A loop phenylalanine, set between a glutamate and a leucine, is the landmark of this site on a DUF7683 domain-containing protein from Pseudomonas. The binder is a nanobody, numbered sequentially along its chain. All structures and binding effects described here come from prediction, not measurement.

Target sequence: MRYFLEAFDAETEFLVFEVEVPASFEKELTEIMGWNEEQFGFEGYDLNEQKLSLIERLIGKRLADPRYTFQLTCNL

Starting nanobody: QVQLVESGGGLVQPRGSLRLSCAASGFIQSIKATSWYRQAPGKEREMVSTIRSVRGITNYSDSVKGRFTISRDNAKNTVYLHMNSLKPEDTAVYYCNARRKNSDPWGQGTQVTVSS

Predicted starting complex, target first:
């Protein structure tokens, strides 16, 4: 399973950039997202400010910007 | 809407090579990733390879690593699957899939048959 933090332009909804979240953080992602079941690799989750901030701390990057909306995606 | 059309399938001998094409049309700027899947008779559809649109990051299933290569030609809006060292186990219908934020369209499929 591969995880991406995906940034979409708030006006166009096009993907602008992405950051891979290392799979070694899967346990931390599960806790942040509150997942109670296995992910299948086609899921996309909108991130609120709090979840985005927690993932930012996890990966050591500051990404929040009002131009963007963010998803965490599960990918095979 | 995005439309995908696969081509390039056929009958090939073991250890042979084949190139599949997935041509995209419509609202192609919305595509985040393009993937090849395959389904053999009596089996579930399985992921083969993915290429991501923004950075071109690729991924491969273990069963095809080292034998298959995914690539993209942006001028033609086409994603390729270069299949080498083909085995009878690679016999399947191969499907192209586009991941988008809101919907994930599929192509019609193209048959690959590796003789045994």
């Amino acid at each position: 399973m591969r995880y991406f933090l995906e940034a979409f332009d708030a006006e166009t909804e096009f993907l602008v950039f992405e950051v891979e979240v290392p799979a070694s953080f899967e346990k931390e992602l599960t806790e942040i997202m509150g997942w109670n079941e296995e992910q299948f690799g086609f899921e996309g989750y909108d991130l609120n400010e709090q979840k985005l901030s927690l993932i930012e701390r996890l990966i050591g990057k500051r990404l929040a910007d009002p131009r963007y909306t963010f998803q965490l995606t599960c990918n095979l | 809407q995005v439309q995908l059309v696969e081509s390039g399938g056929g009958l090939v001998q073991p250890r042979g090579s084949l190139r599949l094409s997935c041509a995209a049309s419509g609202f192609i700027q919305s595509i985040k990733a393009t993937s090849w899947y395959r389904q053999a008779p009596g089996k579930e559809r399985e992921m083969v390879s993915t290429i991501r649109s923004v950075r071109g990051i690729t991924n491969y299933s273990d069963s095809v690593k080292g034998r298959f290569t995914i690539s993209r030609d942006n001028a033609k809006n086409t994603v390729y699957l270069h299949m080498n060292s083909l085995k009878p186990e690679d016999t399947a219908v191969y499907y192209c899939n586009a991941r988008r934020k809101n919907s994930d369209p599929w192509g019609q499929g193209t048959q690959v048959t590796v003789s045994s």

Each round edits the parent sequence, the best nanobody so far, and is judged against it.

## Round 1: F27K and R99Y

Binder F27, in CDR1, rests against target F14. R99, in CDR3, lies against target F42 and hydrogen-bonds to N75 and the backbone of G41, F42, E43 and C74. The variant ranks far lower, and no reliable complex emerges. Tyrosine cannot reproduce arginine's fan of hydrogen-bond donors, a likely cause, though F27K may contribute.

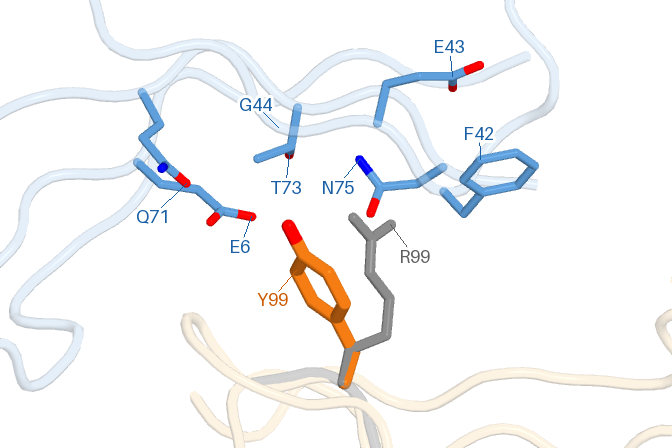
R99Y laid onto the parent's pose near target F42, E43 and N75, with the old side chain gray, the new one orange and target residues blue. The close-ups each come from a single predicted structure, whose polar contacts are dashed; the text goes by what most predictions agree on, which may be fewer bonds.

## Round 2: R99K and K101L

Alongside R99, binder K101 lies against target F8 and Q71 and forms a salt bridge with E13. The pair is predicted to be severely damaging, leaving the binding mode uncertain. Lysine keeps the charge at 99 but lacks arginine's broad guanidinium group, and leucine cannot pair with E13. Either loss could matter.

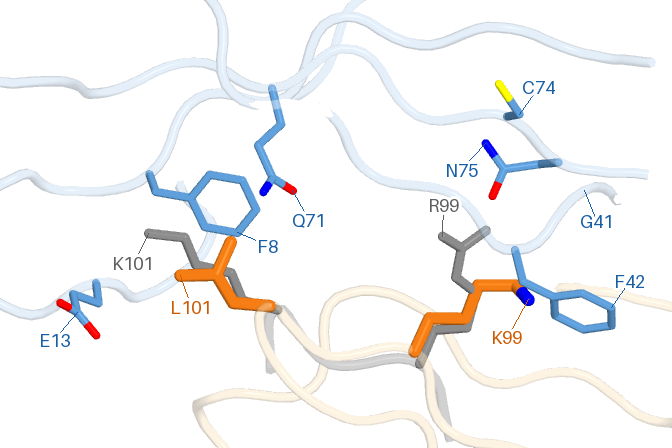
R99K and K101L with target F8, E13, F42, Q71 and N75.

## Round 3: R55K and I57D

In CDR2, R55 only grazes target E18, while I57 sits against target F4. This design ranks higher and becomes the parent sequence. K55 remains marginal, but D57 forms a salt bridge with target R2. That pairing plausibly outweighs the nearby negative charges of target E18 and E20, along with the loss of binder R52's packing on E18 and binder T58's backbone bond to R2.

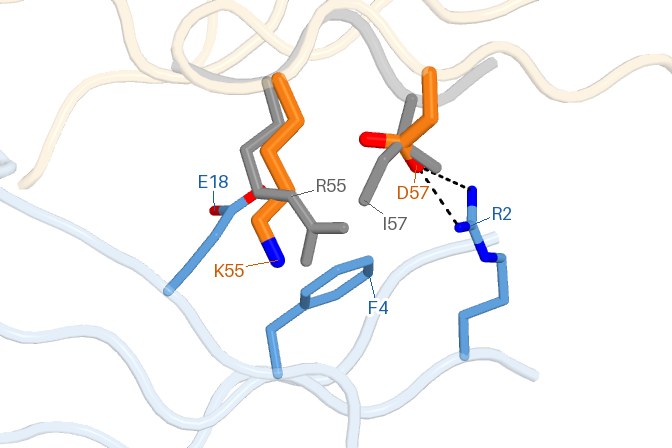
I57D and R55K with target R2, F4 and E18.

## Round 4: K32F and S103D

Binder K32 lies across target E6, F8 and L15, forming a salt bridge with E6. S103 has no lasting contact. The edits are predicted to be advantageous, and both are carried forward.

F32 keeps the same neighbors and adds target T73, while D103 stays out of contact. Binder Q29 also gains a backbone-to-backbone bond with target L15. A ring probably suits this partly hydrophobic patch better than a charge, although K32F is not tested alone.

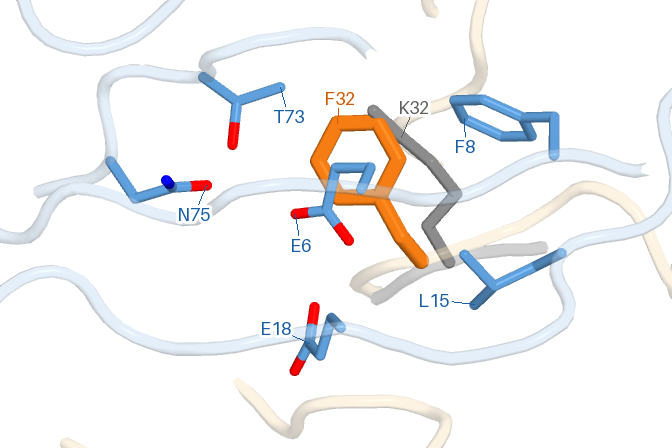
K32F with target E6, F8, L15 and T73.

## Round 5: V54A and D104Y

Binder V54 touches target L15, F17 and E18, and D104 just brushes target F42. The result ranks far below the parent sequence. A54 loses steady contact, while Y104 lies against F42 and bonds to its backbone. Meanwhile, binder Q29 loses its backbone bond and F32 leaves target T73, suggesting that the new CDR3 contacts come at CDR1's expense.

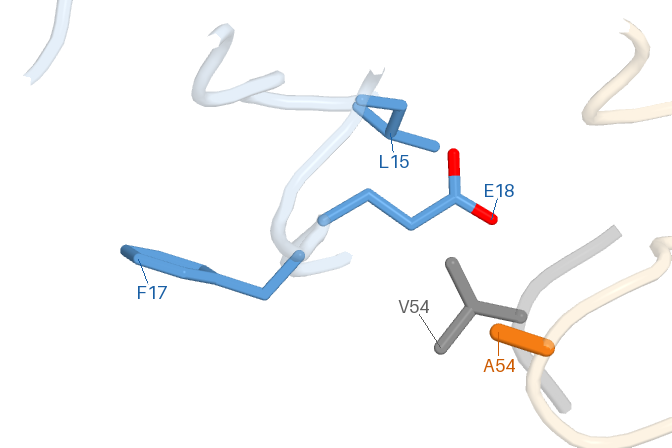
V54A with target L15, F17 and E18.

## Round 6: F32M and N59Y

Binder F32 covers target E6, F8, L15 and T73, and N59 hydrogen-bonds to the backbone of target L76. A steep drop in rank follows. M32 reaches the same residues, but Y59 hardly meets L76, and binder K101 loses its salt bridge. The missing polar contacts, or methionine's greater flexibility, may be responsible.

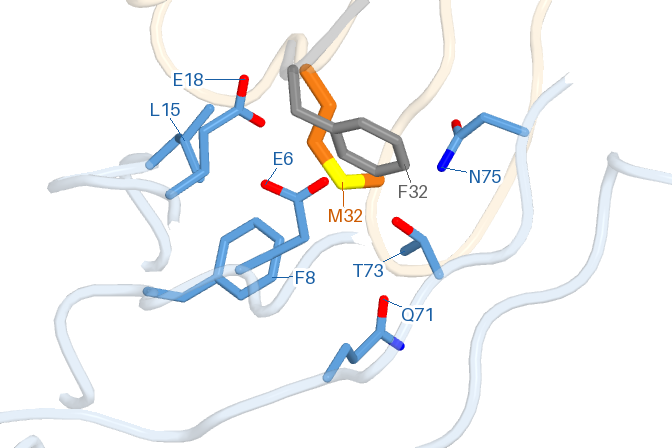
F32M with target E6, F8, L15 and T73.

## Round 7: F27N and S53T

Binder F27 now rests on target E13 and F14, while S53 skims target L15. These edits are predicted to be tolerated, with about the same rank, and the parent sequence stays. N27 makes only slight contact with F14, and T53 remains peripheral. The ring at 27 therefore seems dispensable.

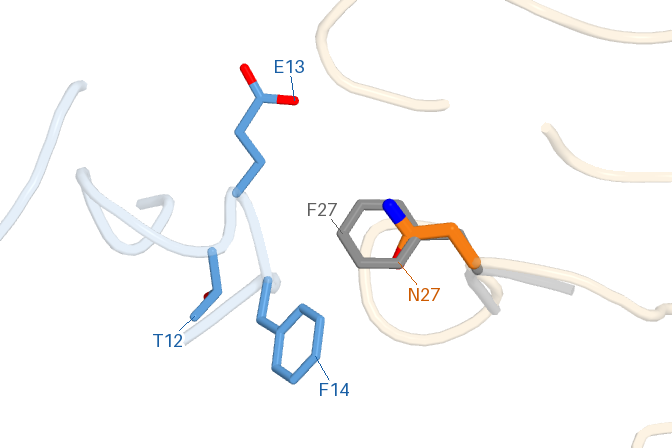
F27N with target T12, E13 and F14.

## Round 8: F32Y and D104W

Binder F32 sits on the patch around target F8, and D104 at the edge of target F42. Together the edits are predicted to be highly damaging. Y32 hydrogen-bonds to target E6 but leaves T73, and W104 spreads over F42, E43 and T73. Binder Q29 and R52 lose their bonds to target L15 and N75. As in round 5, a ring at 104 may disturb the wider fit.

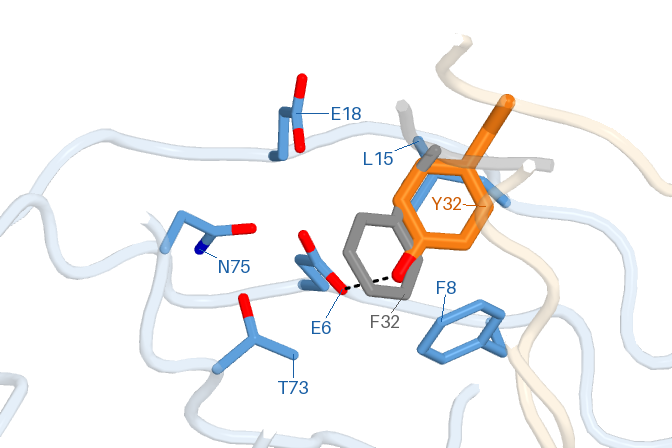
F32Y with target E6, F8, L15 and T73.

## Round 9: F32R and K101R

Besides F32 on its patch, this round changes binder K101, which pairs with target E13 and hydrogen-bonds to T69 and, through its backbone, Q71. The variant ranks much lower. R32 gains a salt bridge with target E6 and a bond to T73, while R101 trades E13 for D46. Binder Q29 again loses its backbone bond, so the new polar contacts may accompany a poorer overall fit.

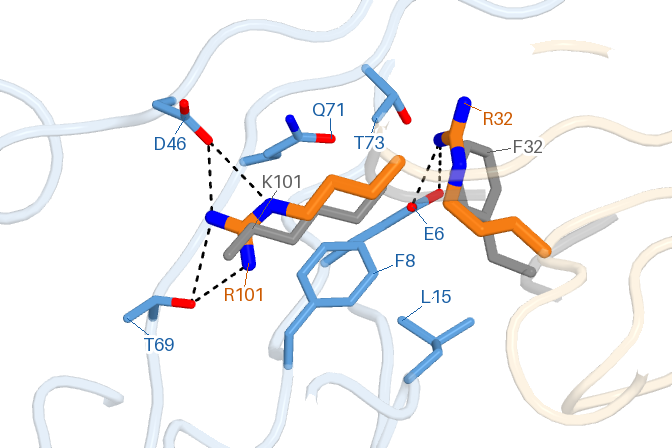
F32R and K101R with target E6, F8, D46, Q71 and T73.

## Round 10: F27R and V54A

Binder F27 contacts target E13 and F14, and V54 contacts target L15, F17 and E18. The combination ranks higher and is the new parent sequence.

R27 still lies against F14 and adds a hydrogen bond to the backbone of target T12, a job that suits arginine's long stem and polar tip. A54 touches only E18, on which binder R52 packs again. Because V54A appears here too, round 5's decline more likely reflects D104Y.

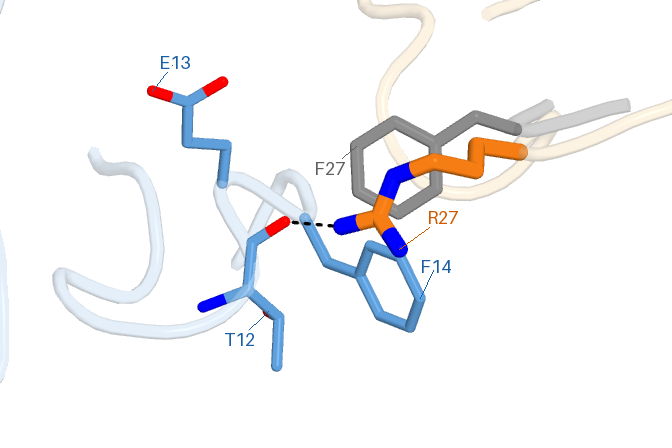
F27R with target T12, E13 and F14.

## Round 11: R52K and R99K

Binder R52 lies against target F4, forms salt bridges with E6 and E18, and bonds to N75, as does R99. Swapping both for lysine is predicted to be very damaging, and no dependable pose is found. Charge is conserved, so guanidinium shape and hydrogen bonding probably matter at one or both positions.

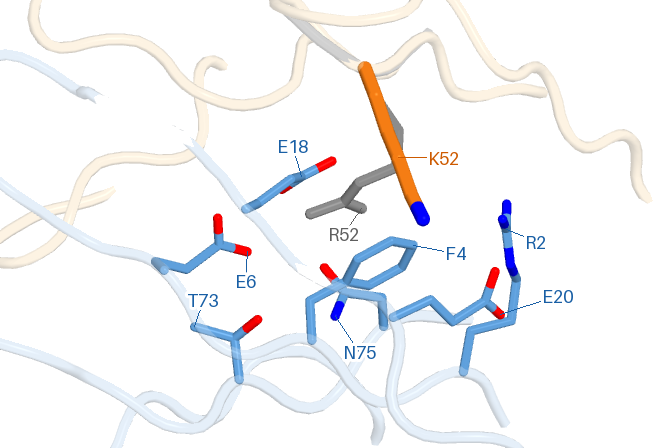
R52K laid onto the parent's pose near target F4, E6, E18 and N75.

## Round 12: S30G and R99W

Binder S30 touches target F14, while R99 bonds to the backbone of target F42, E43 and C74. The design falls far in rank, with no trustworthy complex. Tryptophan is bulky and poorly equipped to replace those bonds, and glycine may also loosen CDR1.

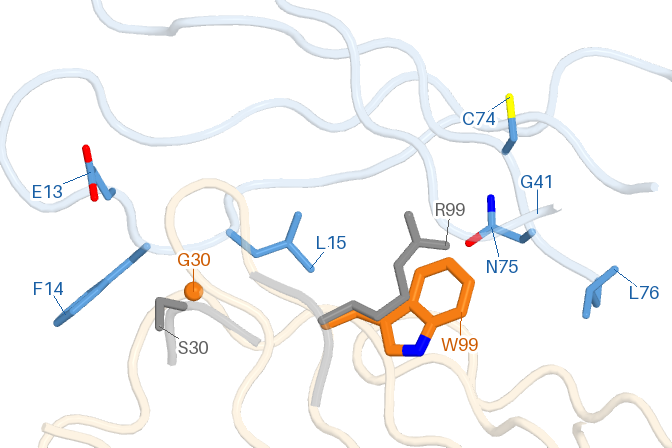
R99W and S30G laid onto the parent's pose near target F14, G41, C74 and N75.

## Round 13: R27H and S30Y

Binder R27 and S30 both meet target F14, with R27 also bonding to T12. This pair ranks well below its parent, a large drop. H27 loses steady contact, and Y30 lies against target E13 and F14. Binder K101 stops packing on E13 and N102 loses its bond to it, so the tyrosine may crowd this loop.

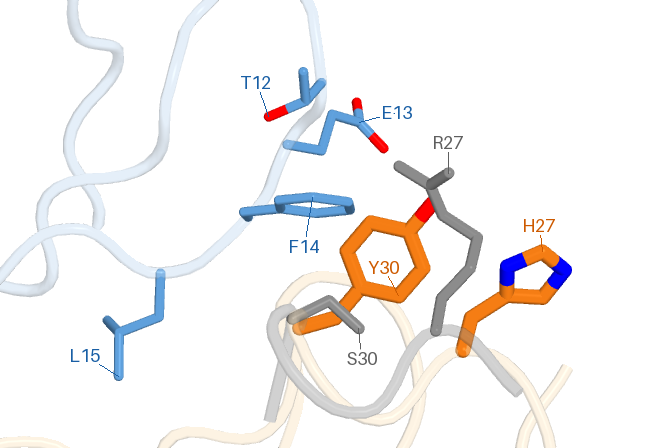
S30Y and R27H with target T12, E13 and F14.

## Round 14: S53H and K101L

Binder S53 is at the fringe of target L15, and K101 lies along target F8, E13 and Q71, pairing with E13. The predicted effect is strongly damaging. H53 makes no stable contact, while L101 keeps the packing and the backbone bond to Q71. The lost salt bridge is the clearest suspect, though histidine's effect is not separated from it.

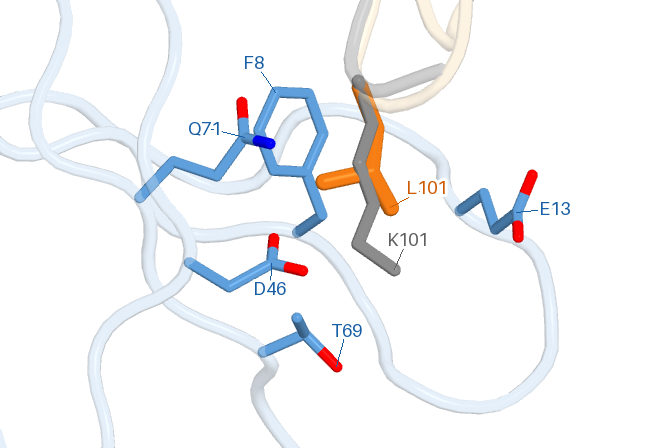
K101L with target F8, E13 and Q71.

## Round 15: R27K and S30K

Binder R27 holds the backbone of target T12 and shares F14 with S30. With lysines at both positions, the nanobody ranks far lower. K27 has no persistent contact, and K30 leaves F14 for a salt bridge with target E13. That bridge apparently cannot compensate, perhaps because binder K101 already pairs with the same glutamate.

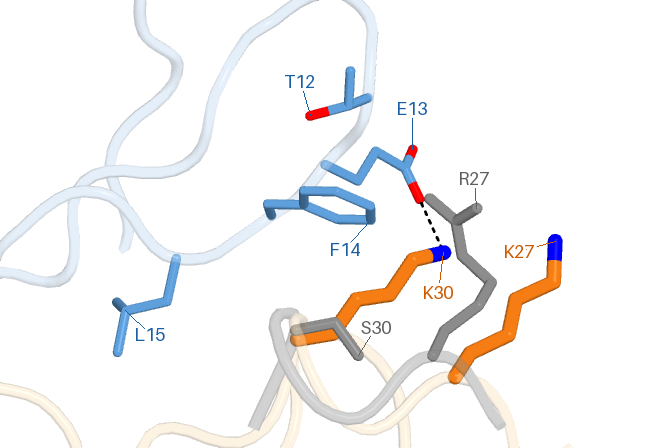
S30K and R27K with target T12, E13 and F14.

## Round 16: I31V and F32L

Binder I31 lightly touches target L15, beside F32 on the E6, F8, L15 and T73 patch. These edits are predicted to be severely damaging, and the pose becomes unreliable. Both retain hydrophobic character, which suggests that size and shape count here, whether for covering the patch or supporting CDR1.

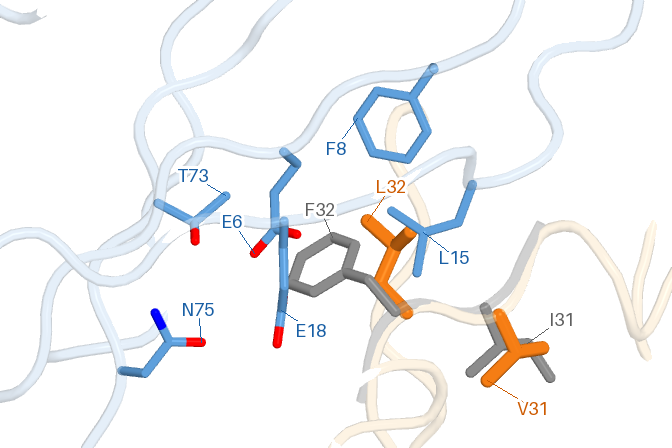
F32L and I31V laid onto the parent's pose near target E6, F8, L15 and T73.

## Round 17: R52I and K101V

Binder R52 pairs with target E6 and E18, and K101 with target E13. The variant ranks much lower and lacks a credible pose. Short, branched, nonpolar side chains cannot form these salt bridges, which probably leaves the acidic surface without suitable partners.

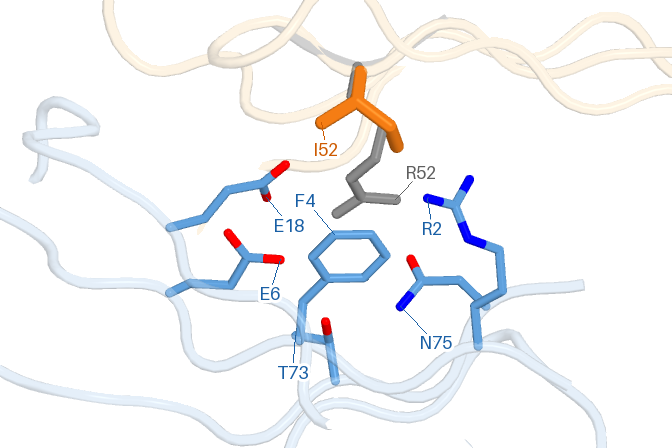
R52I laid onto the parent's pose near target F4, E6, E18 and N75.

## Round 18: S30F and D57I

Binder S30 sits against target F14, and D57 pairs with target R2. The edits are predicted to be highly damaging, with no well-defined complex. Isoleucine gives up the salt bridge, but the starting design holds a pose with I57, so crowding by F30 is a plausible contributor.

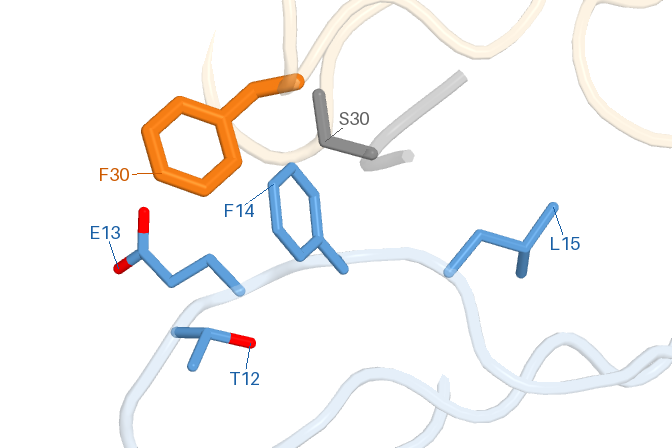
S30F with target E13, F14 and L15.

## What the target wants

The best design is that of round 10, which ranks far higher than the start and has a confidently predicted interface. It carries F27R, K32F, V54A, R55K, I57D and S103D.

Final nanobody: QVQLVESGGGLVQPRGSLRLSCAASGRIQSIFATSWYRQAPGKEREMVSTIRSAKGDTNYSDSVKGRFTISRDNAKNTVYLHMNSLKPEDTAVYYCNARRKNDDPWGQGTQVTVSS

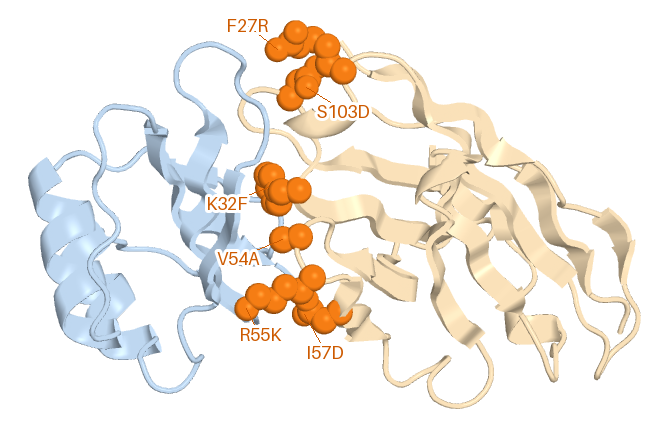
The final complex, with the target pale blue, the binder pale orange and side chains changed from the start as orange spheres.

The predictions favor arginine at binder 99, bonding to the target backbone around F42 and C74, and at binder 52, bridging target E6, E18 and N75. They favor lysine at 101 for target E13, aspartate at 57 for target R2, and phenylalanine at 32 over target F8 and L15. Around target F14, they favor arginine at 27 and a small serine at 30, while asparagine at 59 holds the backbone of target L76.

They disfavor replacing R52 or R99, even with lysine, as well as nonpolar residues at 101 and large rings at 30 or 104. Because every round pairs edits, these single-position preferences remain inferences. New contacts are not enough: several variants gain them and still rank far lower.